Student: What is the target, and where does the binder sit?

Tutor: It is an RCK C-terminal domain-containing protein from Thermaceae, possibly just one domain of it. The site is a patch of strands and neighbouring loops, with hydrophobic side chains bordered by polar ones. All structures and binding effects here are model predictions, not experimental findings.

Student: The target sequence is: MKVEEVVLPGVGRKYTITVKSGDRIVIVVHSSGKRELQYFEAGEEDEPTVALDLTDEEARELGAILAGVLFHPEAVGDTRSKLGAKVIEWVKVLPGSKLAGKRVGDLALPPGAHLLAVDRPGAPLIPHPGPDVVLEVGDTLVVAGSREAVEALKGSF

The starting design, a 64-residue minibinder, is: SEEEEEEEEVKEMMEEIAEEFGIDVDYVKKLYDYFKELLEKDGFTPFEVLSIIRQILRRYLRNN

Backbone model:
């Protein structure tokens, strides 16, 4: 699988995913959280076979189903309530973020939210980061837990 | 026992993850032990923890 990423100034980021068949999936992640998703059959350059828009929430639910995280066969009949129980999210420390310069031990983690790792560019992954780890611009926080707890944690940033 | 069966399945999945990403299975086990401790209290199953590890590694290794 090949993935290409392009910044779209004023819009967001565009990902072009080429799978083994040669088909392409194009995803535009808007700064608003909206996703535009297009599917192109191999050899088709200009006209997608499928085009649809997803809200931020819909995209996160679809991603969980695709990844198989938190999906169980017995959940198929009532997928919405069970898919919303557990989430994993990647949160980037942006310039000007309240996270920049904070110690992991000073994060106010709601009950049911966990910081699993810090992914720092050019460095080994920092799983289960200690309380003295200082967050830096460019870090990606891997957080997991209940949807409510993870959203509360993200909202406190 | 049921616990022994689960542990064997977990061990097999760790080996599969290590092979998939070309990394040491001991590193996968280290991640599993850490994340299990954090997530077990919230009802994450061993298979859910391993799925999380696979997603983290897939993203981490592609970006590095």
């Amino acid at each position: 699988m090949k993935v290409e990423e392009v910044v779209l100034p004023g819009v967001g980021r565009k990902y072009t995913i080429t799978v083994k068949s040669g088909d392409r999936i194009v995803i535009v992640v808007h700064s608003s959280g909206k996703r535009e998703l297009q599917y192109f059959e191999a050899g088709e350059e200009d006209e997608p076979t499928v085009a649809l828009d997803l809200t931020d929430e819909e995209a996160r639910e679809l991603g969980a189903i695709l990844a198989g995280v938190l999906f169980h066969p017995e959940a198929v009949g009532d997928t919405r309530s069970k898919l919303g129980a557990k989430v994993i999210e990647w949160v980037k420390v942006l310039p000007g973020s309240k996270l920049a310069g904070k110690r992991v031990g000073d994060l106010a983690l709601p009950p049911g939210a966990h910081l699993l790792a810090v992914d720092r560019p050019g460095a080994p992954l920092i799983p289960h980061p200690g309380p003295d780890v200082v967050l830096e611009v460019g870090d990606t926080l891997v957080v997991a837990g209940s949807r409510e707890a993870v959203e509360a944690l993200k909202g406190s940033f | 026992s049921e616990e022994e069966e689960e542990e064997e399945e977990v061990k097999e999945m760790m080996e599969e993850i290590a092979e998939e990403f070309g990394i040491d299975v001991d590193y996968v086990k280290k991640l599993y032990d850490y994340f299990k401790e954090l997530l077990e209290k919230d009802g994450f199953t061993p298979f859910e923890v391993l799925s999380i590890i696979r997603q983290i590694l897939r993203r981490y290794l592609r970006n590095n």

How do they meet?

Tutor: The binder's second helix lies along the target's His114, Leu116, Pro127 and His128. A connecting loop meets the target's Lys86, and the third helix covers its Ile88, Trp90 and Leu125. Each variant makes substitutions in the incumbent, the best binder so far.

Student: Should we avoid valine in place of both Leu38 and Gln55, with tyrosine in place of Ile56?

Tutor: Yes, predicted binding drops. Tyr56 keeps the target's Leu125 and reaches Ala117, but gives up Ile88 and Val142. The valines add packing, yet the pose shifts and the binder's Leu31 and Ile52 lose their partners. The ring may be too bulky, though its effect isn't isolated.

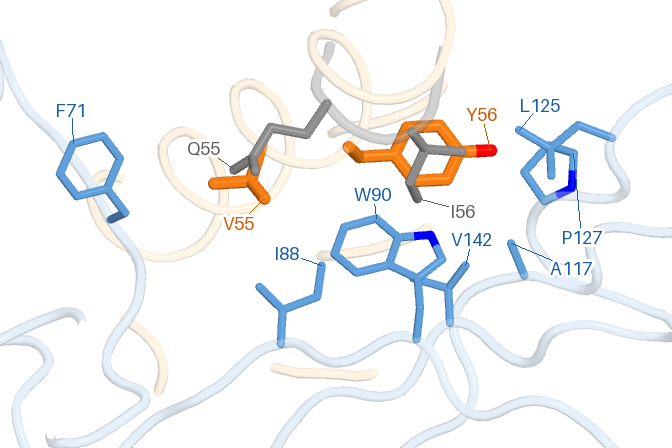
Tyrosine in place of Ile56 and valine in place of Gln55 near the target's Ile88, Trp90 and Leu125, with old side chains gray, new ones orange and target residues blue. The close-ups each come from a single predicted structure, whose polar contacts are dashed; the discussion ignores those that don't recur across predictions.

Student: Is a variant with serine in place of Tyr27, lysine in place of Phe35 and proline in place of Ile52 stronger or weaker than the incumbent?

Tutor: Far weaker, with no reliable pose predicted. Phe35 rested on the target's Leu116 and Ile52 on its Ile88. Lysine brings charge to a hydrophobic contact, and proline disrupts helices, so either could be responsible.

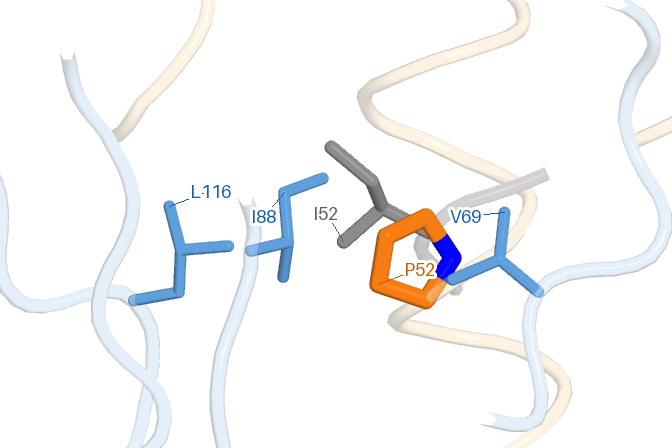
Proline in place of Ile52, with the target's Val69, Ile88 and Leu116.

Student: Could aspartate in place of Tyr34, with glutamate in place of Asp42, weaken the interaction?

Tutor: Unlikely; they are predicted to strengthen it, and this becomes the incumbent. Asp34 still touches the target's His128. The longer Glu42 keeps the hydrogen bond to the target's His114 and adds packing there and on Gly112. The pose shifts, bringing the binder's Leu39 onto the target's Ala144, though Tyr60 loses a backbone hydrogen bond. Extra reach may help, but the substitutions share the credit.

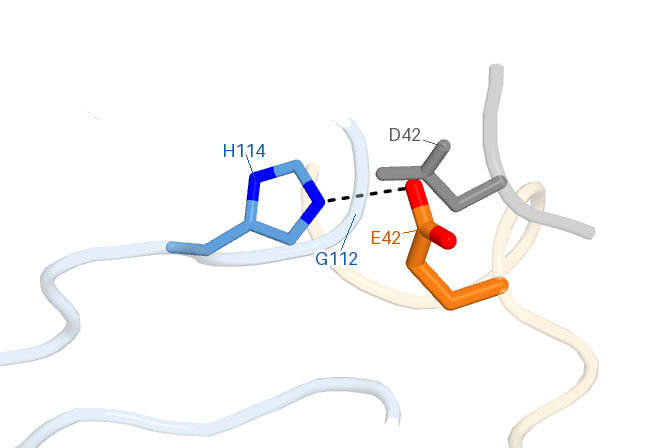
Glutamate in place of Asp42, with the target's Gly112 and His114.

Student: Should leucine in place of Glu42, with lysine in place of Glu48, be avoided?

Tutor: Yes, predicted binding drops sharply, leaving no dependable pose. Leucine cannot make Glu42's hydrogen bond to the target's His114. Glu48 formed a salt bridge with the target's Lys86, which a lysine would probably repel.

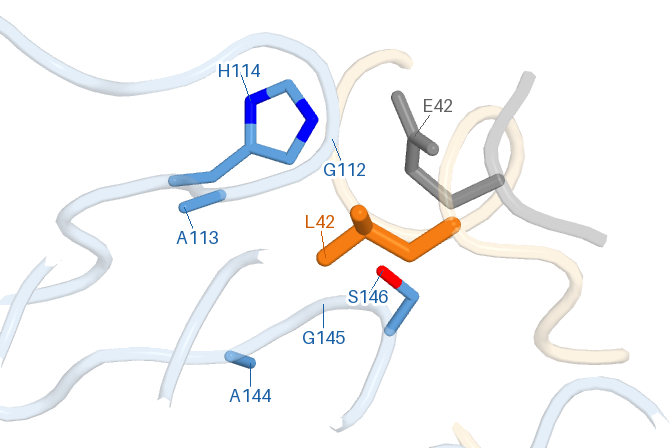
Leucine in place of Glu42, overlaid on the earlier pose near the target's Gly112 and His114.

Student: Does valine in place of Phe35, with tryptophan in place of Leu39, make a stronger or a weaker binder?

Tutor: A much weaker one in the prediction, which cannot place it confidently. Both original residues covered the target's Leu116, with Phe35 also reaching Pro127, and Leu39 touching His114 and Ala144. Valine may leave a gap while tryptophan crowds its neighbours.

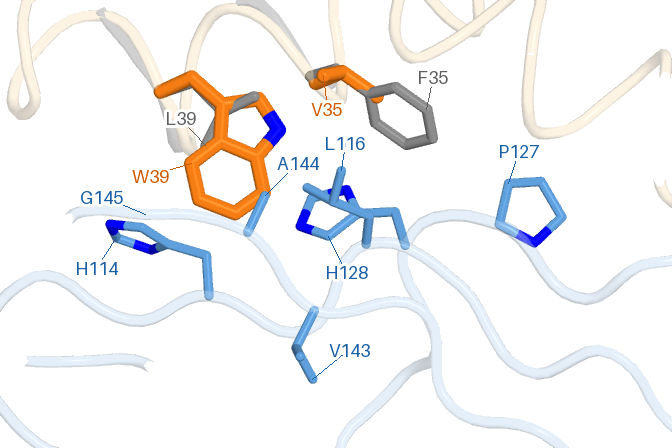
Tryptophan in place of Leu39 and valine in place of Phe35, overlaid on the earlier pose near the target's His114, Leu116 and Ala144.

Student: Could tryptophan in place of Ile52 weaken the interaction?

Tutor: Yes, it likely weakens it greatly, and no convincing pose emerges. Ile52 nestled against the target's Ile88. Tryptophan is also hydrophobic, so the trouble is probably its size.

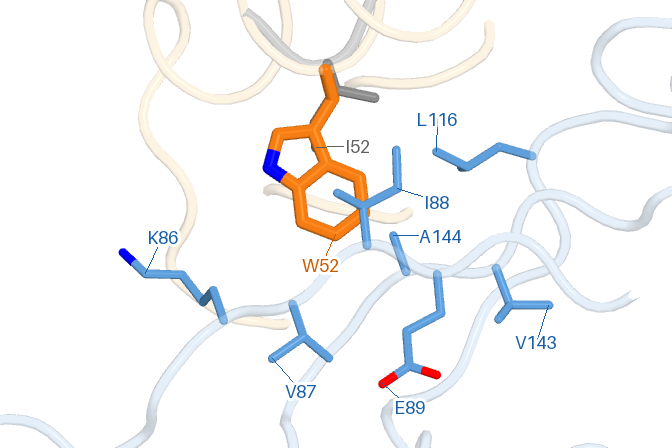
Tryptophan in place of Ile52, overlaid on the earlier pose near the target's Ile88, Leu116 and Ala144.

Student: Should we avoid phenylalanine in place of Leu31, tyrosine in place of Phe44 and histidine in place of Tyr60?

Tutor: As a set, yes; predicted binding drops. Each gains something on the target: Phe31 reaches Leu125, Tyr44 hydrogen-bonds to the Gly145 backbone, and His60 to Asp119. However, the binder's Leu38 stops packing on His114, and Leu39 leaves Ala144. Those losses may outweigh the gains.

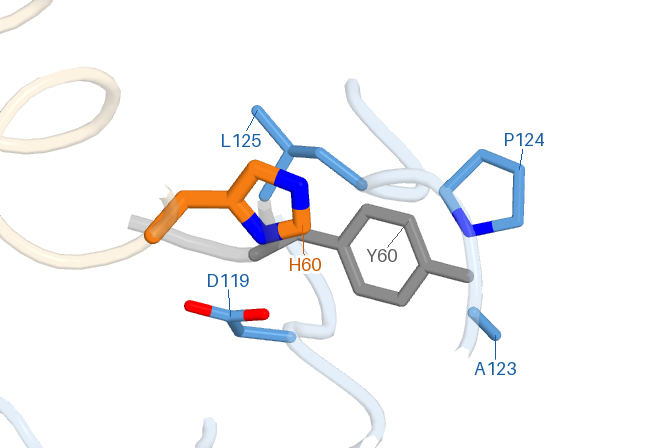
Histidine in place of Tyr60, with the target's Asp119, Pro124 and Leu125.

Student: Is the variant with tyrosine in place of Ile52 and lysine in place of Asn64 stronger or weaker?

Tutor: Far weaker, as modelled. Tyr52 keeps the target's Ile88, reaches Ala144 and hydrogen-bonds to the Val87 backbone, but the binder's Leu38, Leu39 and Tyr60 all lose packing. Asn64 only grazed the target, and lysine finds no lasting partner. As with tryptophan, a large ring at 52 seems to fit poorly.

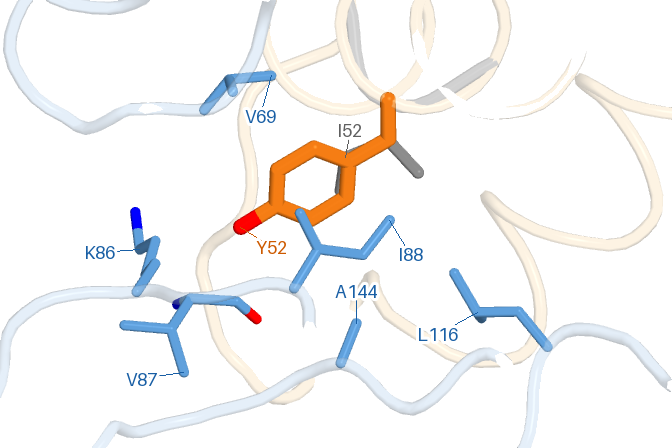
Tyrosine in place of Ile52, with the target's Val87, Ile88 and Ala144.

Student: Could asparagine in place of Phe44 weaken the interaction?

Tutor: Yes, a severe loss is predicted, with no trustworthy pose. Phe44 lay against the target's Lys86 and Gly145. A small polar side chain presumably cannot replace that broad, flat surface.

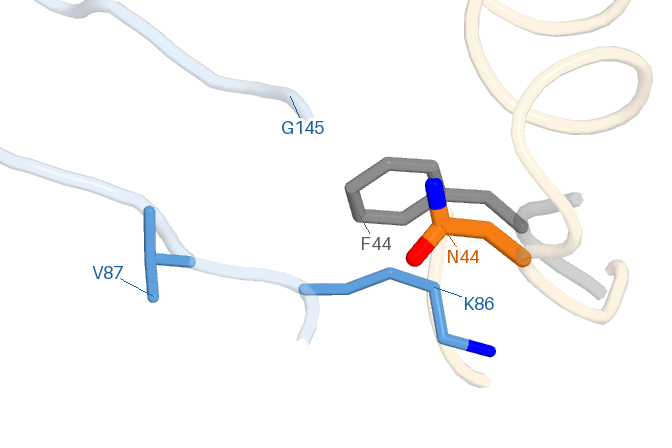
Asparagine in place of Phe44, overlaid on the earlier pose near the target's Lys86 and Gly145.

Student: Should we avoid asparagine in place of Phe35, leucine in place of Phe44 and arginine in place of Tyr60?

Tutor: Yes, predicted binding falls steeply and the pose is uncertain. This removes aromatic rings from the target's Leu116, Lys86 and Pro124 at once, so no single substitution can be blamed.

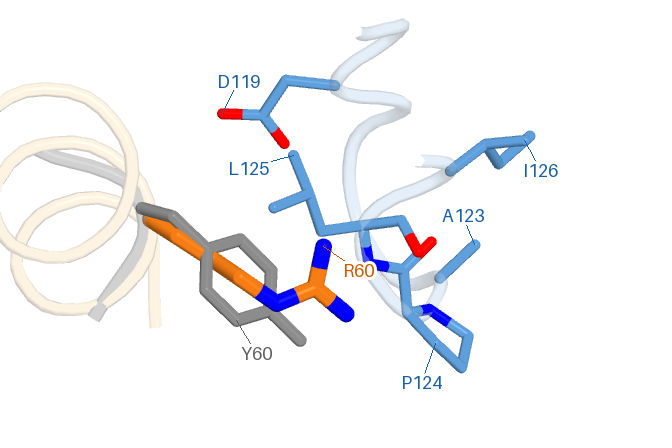
Arginine in place of Tyr60, overlaid on the earlier pose near the target's Asp119, Pro124 and Leu125.

Student: Which better describes leucine in place of Gln55: stronger than the incumbent, or weaker?

Tutor: Neither; it is predicted to bind equivalently. Glutamine leaned on the target's Trp90, whereas leucine hardly reaches it, suggesting this contact contributes little.

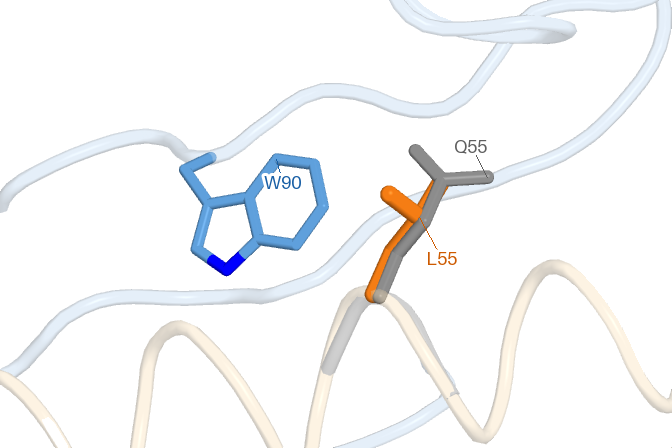
Leucine in place of Gln55, with the target's Trp90.

Student: Could leucine in place of Phe47, valine in place of Ile52 and histidine in place of Tyr60 weaken the interaction?

Tutor: Unlikely; predicted binding stays similar, so the incumbent remains. Position 47 has no persistent contact either way. Val52 keeps the target's Ile88, and His60 again hydrogen-bonds to Asp119. As the pose shifts, the binder's Ile56 gains Leu116 while Leu38 and Leu39 lose some packing, perhaps an even trade.

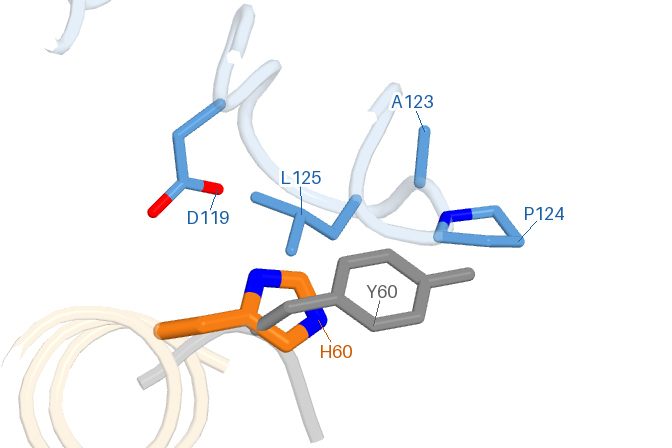
Histidine in place of Tyr60, with the target's Asp119, Pro124 and Leu125.

Student: Should arginine in place of Glu7 be avoided?

Tutor: Not necessarily; it is predicted to be neutral. The pose moves, but neither side chain on this first helix holds a target contact, which may explain why reversing the charge matters little.

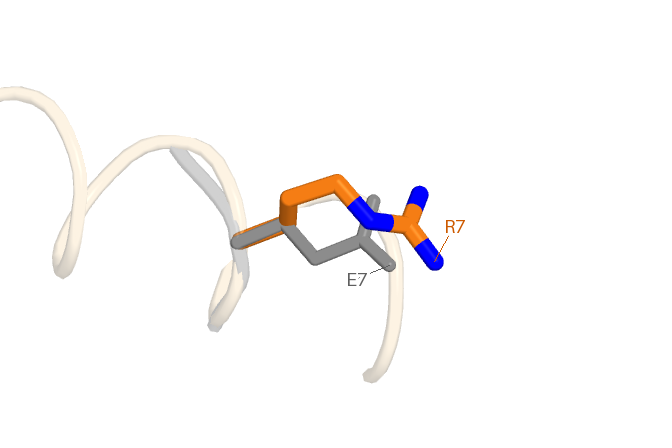
Arginine in place of Glu7, with no target residue close enough to draw.

Student: Does methionine in place of Leu31 give a stronger or a weaker binder?

Tutor: A stronger one by prediction, and the new incumbent. Both side chains touch the target's Pro127. Now the binder's Tyr27 also settles on Pro127 and Asp34 hydrogen-bonds to the target's His128, although Leu38 loses that histidine. Flexible, unbranched methionine may let its neighbours seat better.

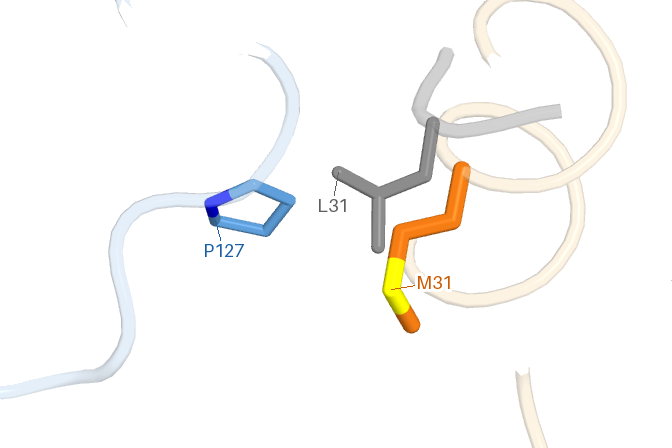
Methionine in place of Leu31, with the target's Pro127.

Student: Could tyrosine in place of Phe35, valine in place of Ile52 and leucine in place of Arg59 weaken the interaction?

Tutor: Yes, they likely weaken it greatly. Val52 and Leu59 keep the target's Ile88 and Trp90. Tyr35 hydrogen-bonds to the target's Leu116 backbone and trades Pro127 for His128, while the binder's Tyr27 also leaves Pro127. Valine appeared earlier in a neutral variant, so the added hydroxyl is a plausible, unproven cause.

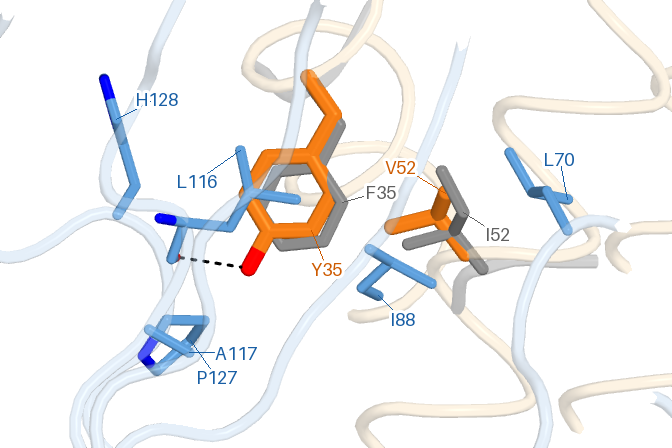
Tyrosine in place of Phe35 and valine in place of Ile52, with the target's Ile88, Leu116, Pro127 and His128.

Student: Should we avoid isoleucine in place of Met13, tyrosine in place of Phe47 and histidine in place of Tyr60?

Tutor: No, they boost predicted binding, making this the incumbent. His60 keeps the target's Pro124 and Leu125 and adds the hydrogen bond to Asp119, an acid well suited to histidine's ring NH. Position 13 makes no stable contact, and Tyr47 merely brushes the target's Arg60. The same histidine appeared in weaker and neutral variants, so it cannot take sole credit; here the other contacts survive.

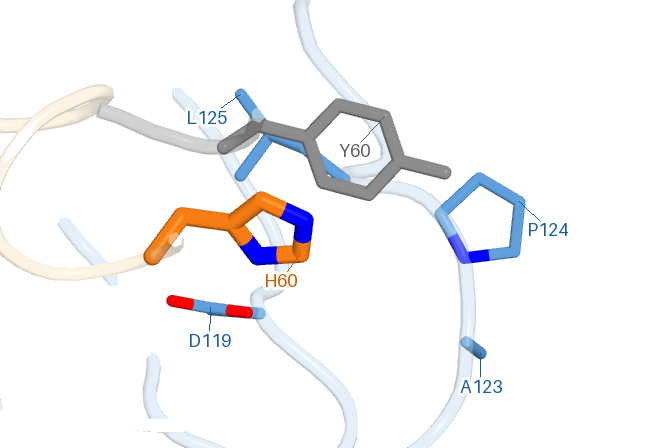
Histidine in place of Tyr60, with the target's Asp119, Pro124 and Leu125.

Student: Is valine in place of Arg59 stronger or weaker than the incumbent?

Tutor: Neither; the predictions are about equal. Valine still touches the target's Trp90, and the binder's Ile56 picks up the target's Ile88. Arginine's charge seems dispensable.

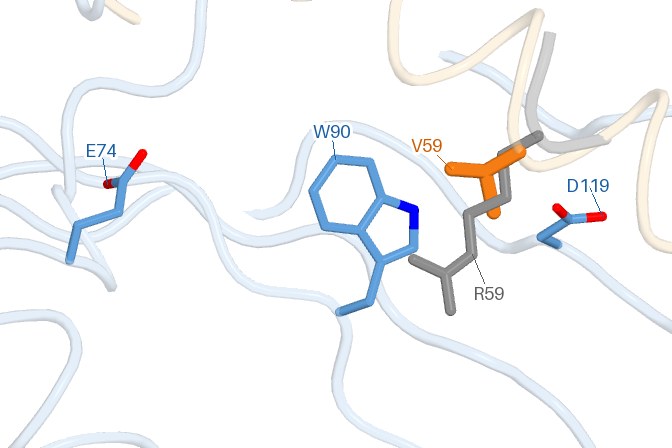
Valine in place of Arg59, with the target's Glu74, Trp90 and Asp119.

Student: Could leucine in place of Tyr27, valine in place of Ile52 and tyrosine in place of Arg59 weaken the interaction?

Tutor: Unlikely; it should stay similar, as modelled. Tyr59 extends from the target's Trp90 to Asp119 and Thr140, and Val52 holds Ile88. But the binder's positions 27 and 35 both lose the target's Pro127, so gains and losses may cancel.

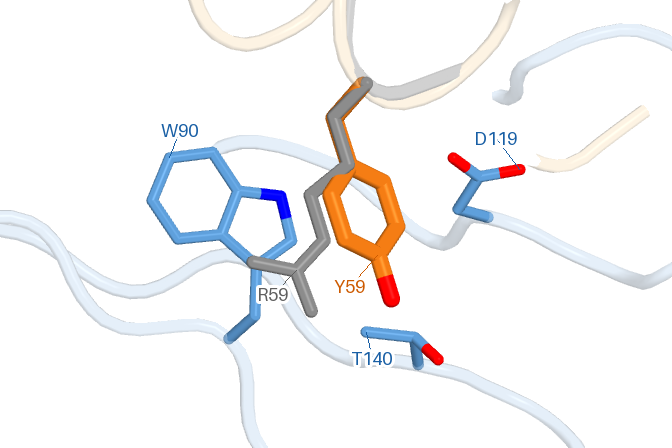
Tyrosine in place of Arg59, with the target's Trp90, Asp119 and Thr140.

Student: Should aspartate in place of Glu9 be avoided?

Tutor: Not necessarily; predicted binding is about the same. The charge is kept, and neither residue engages the target consistently.

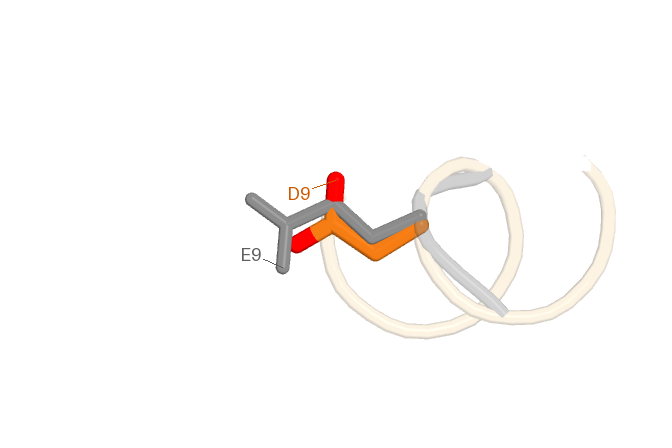
Aspartate in place of Glu9, with no target residue close enough to draw.

Student: Which design is best overall?

Tutor: The incumbent, carrying Ile13, Met31, Asp34, Glu42, Tyr47 and His60. It is predicted to bind far better than the start, with a confidently modelled interface.

Its sequence is: SEEEEEEEEVKEIMEEIAEEFGIDVDYVKKMYDDFKELLEKEGFTPYEVLSIIRQILRRHLRNN

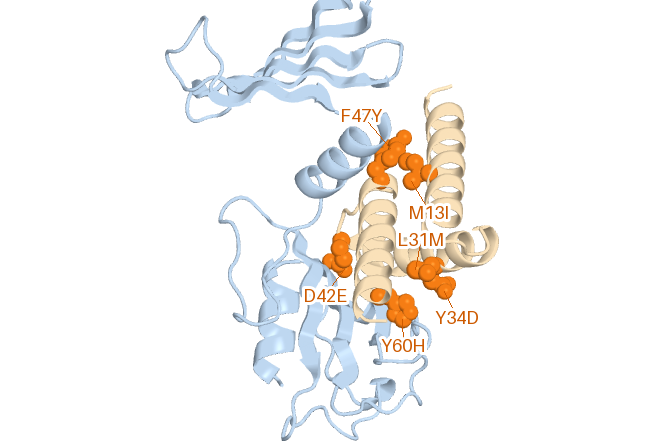
The final complex, with the target pale blue, the binder pale orange and side chains that differ from the start as orange spheres.

Student: What does this target want from a binder?

Tutor: The predictions favor a closely fitted hydrophobic centre: the binder's Phe35, Leu39 and Ile56 over the target's Leu116, isoleucine or valine at 52 against Ile88, Phe44 against Lys86 and Gly145, and flexible Met31 on Pro127. Around it they favor polar partners: the binder's Asp34 for the target's His128, Glu42 for His114, Glu48 for Lys86 and, with less certainty, His60 for Asp119. Binder positions 7, 9, 55 and 59 appear more forgiving.

They disfavor large rings at 52 and a small polar residue at 44. Every variant replacing Phe35 also fares badly, as does the one removing the acids at 42 and 48, though these involve combined substitutions. New hydrogen bonds do not seem to pay when they cost the existing packing.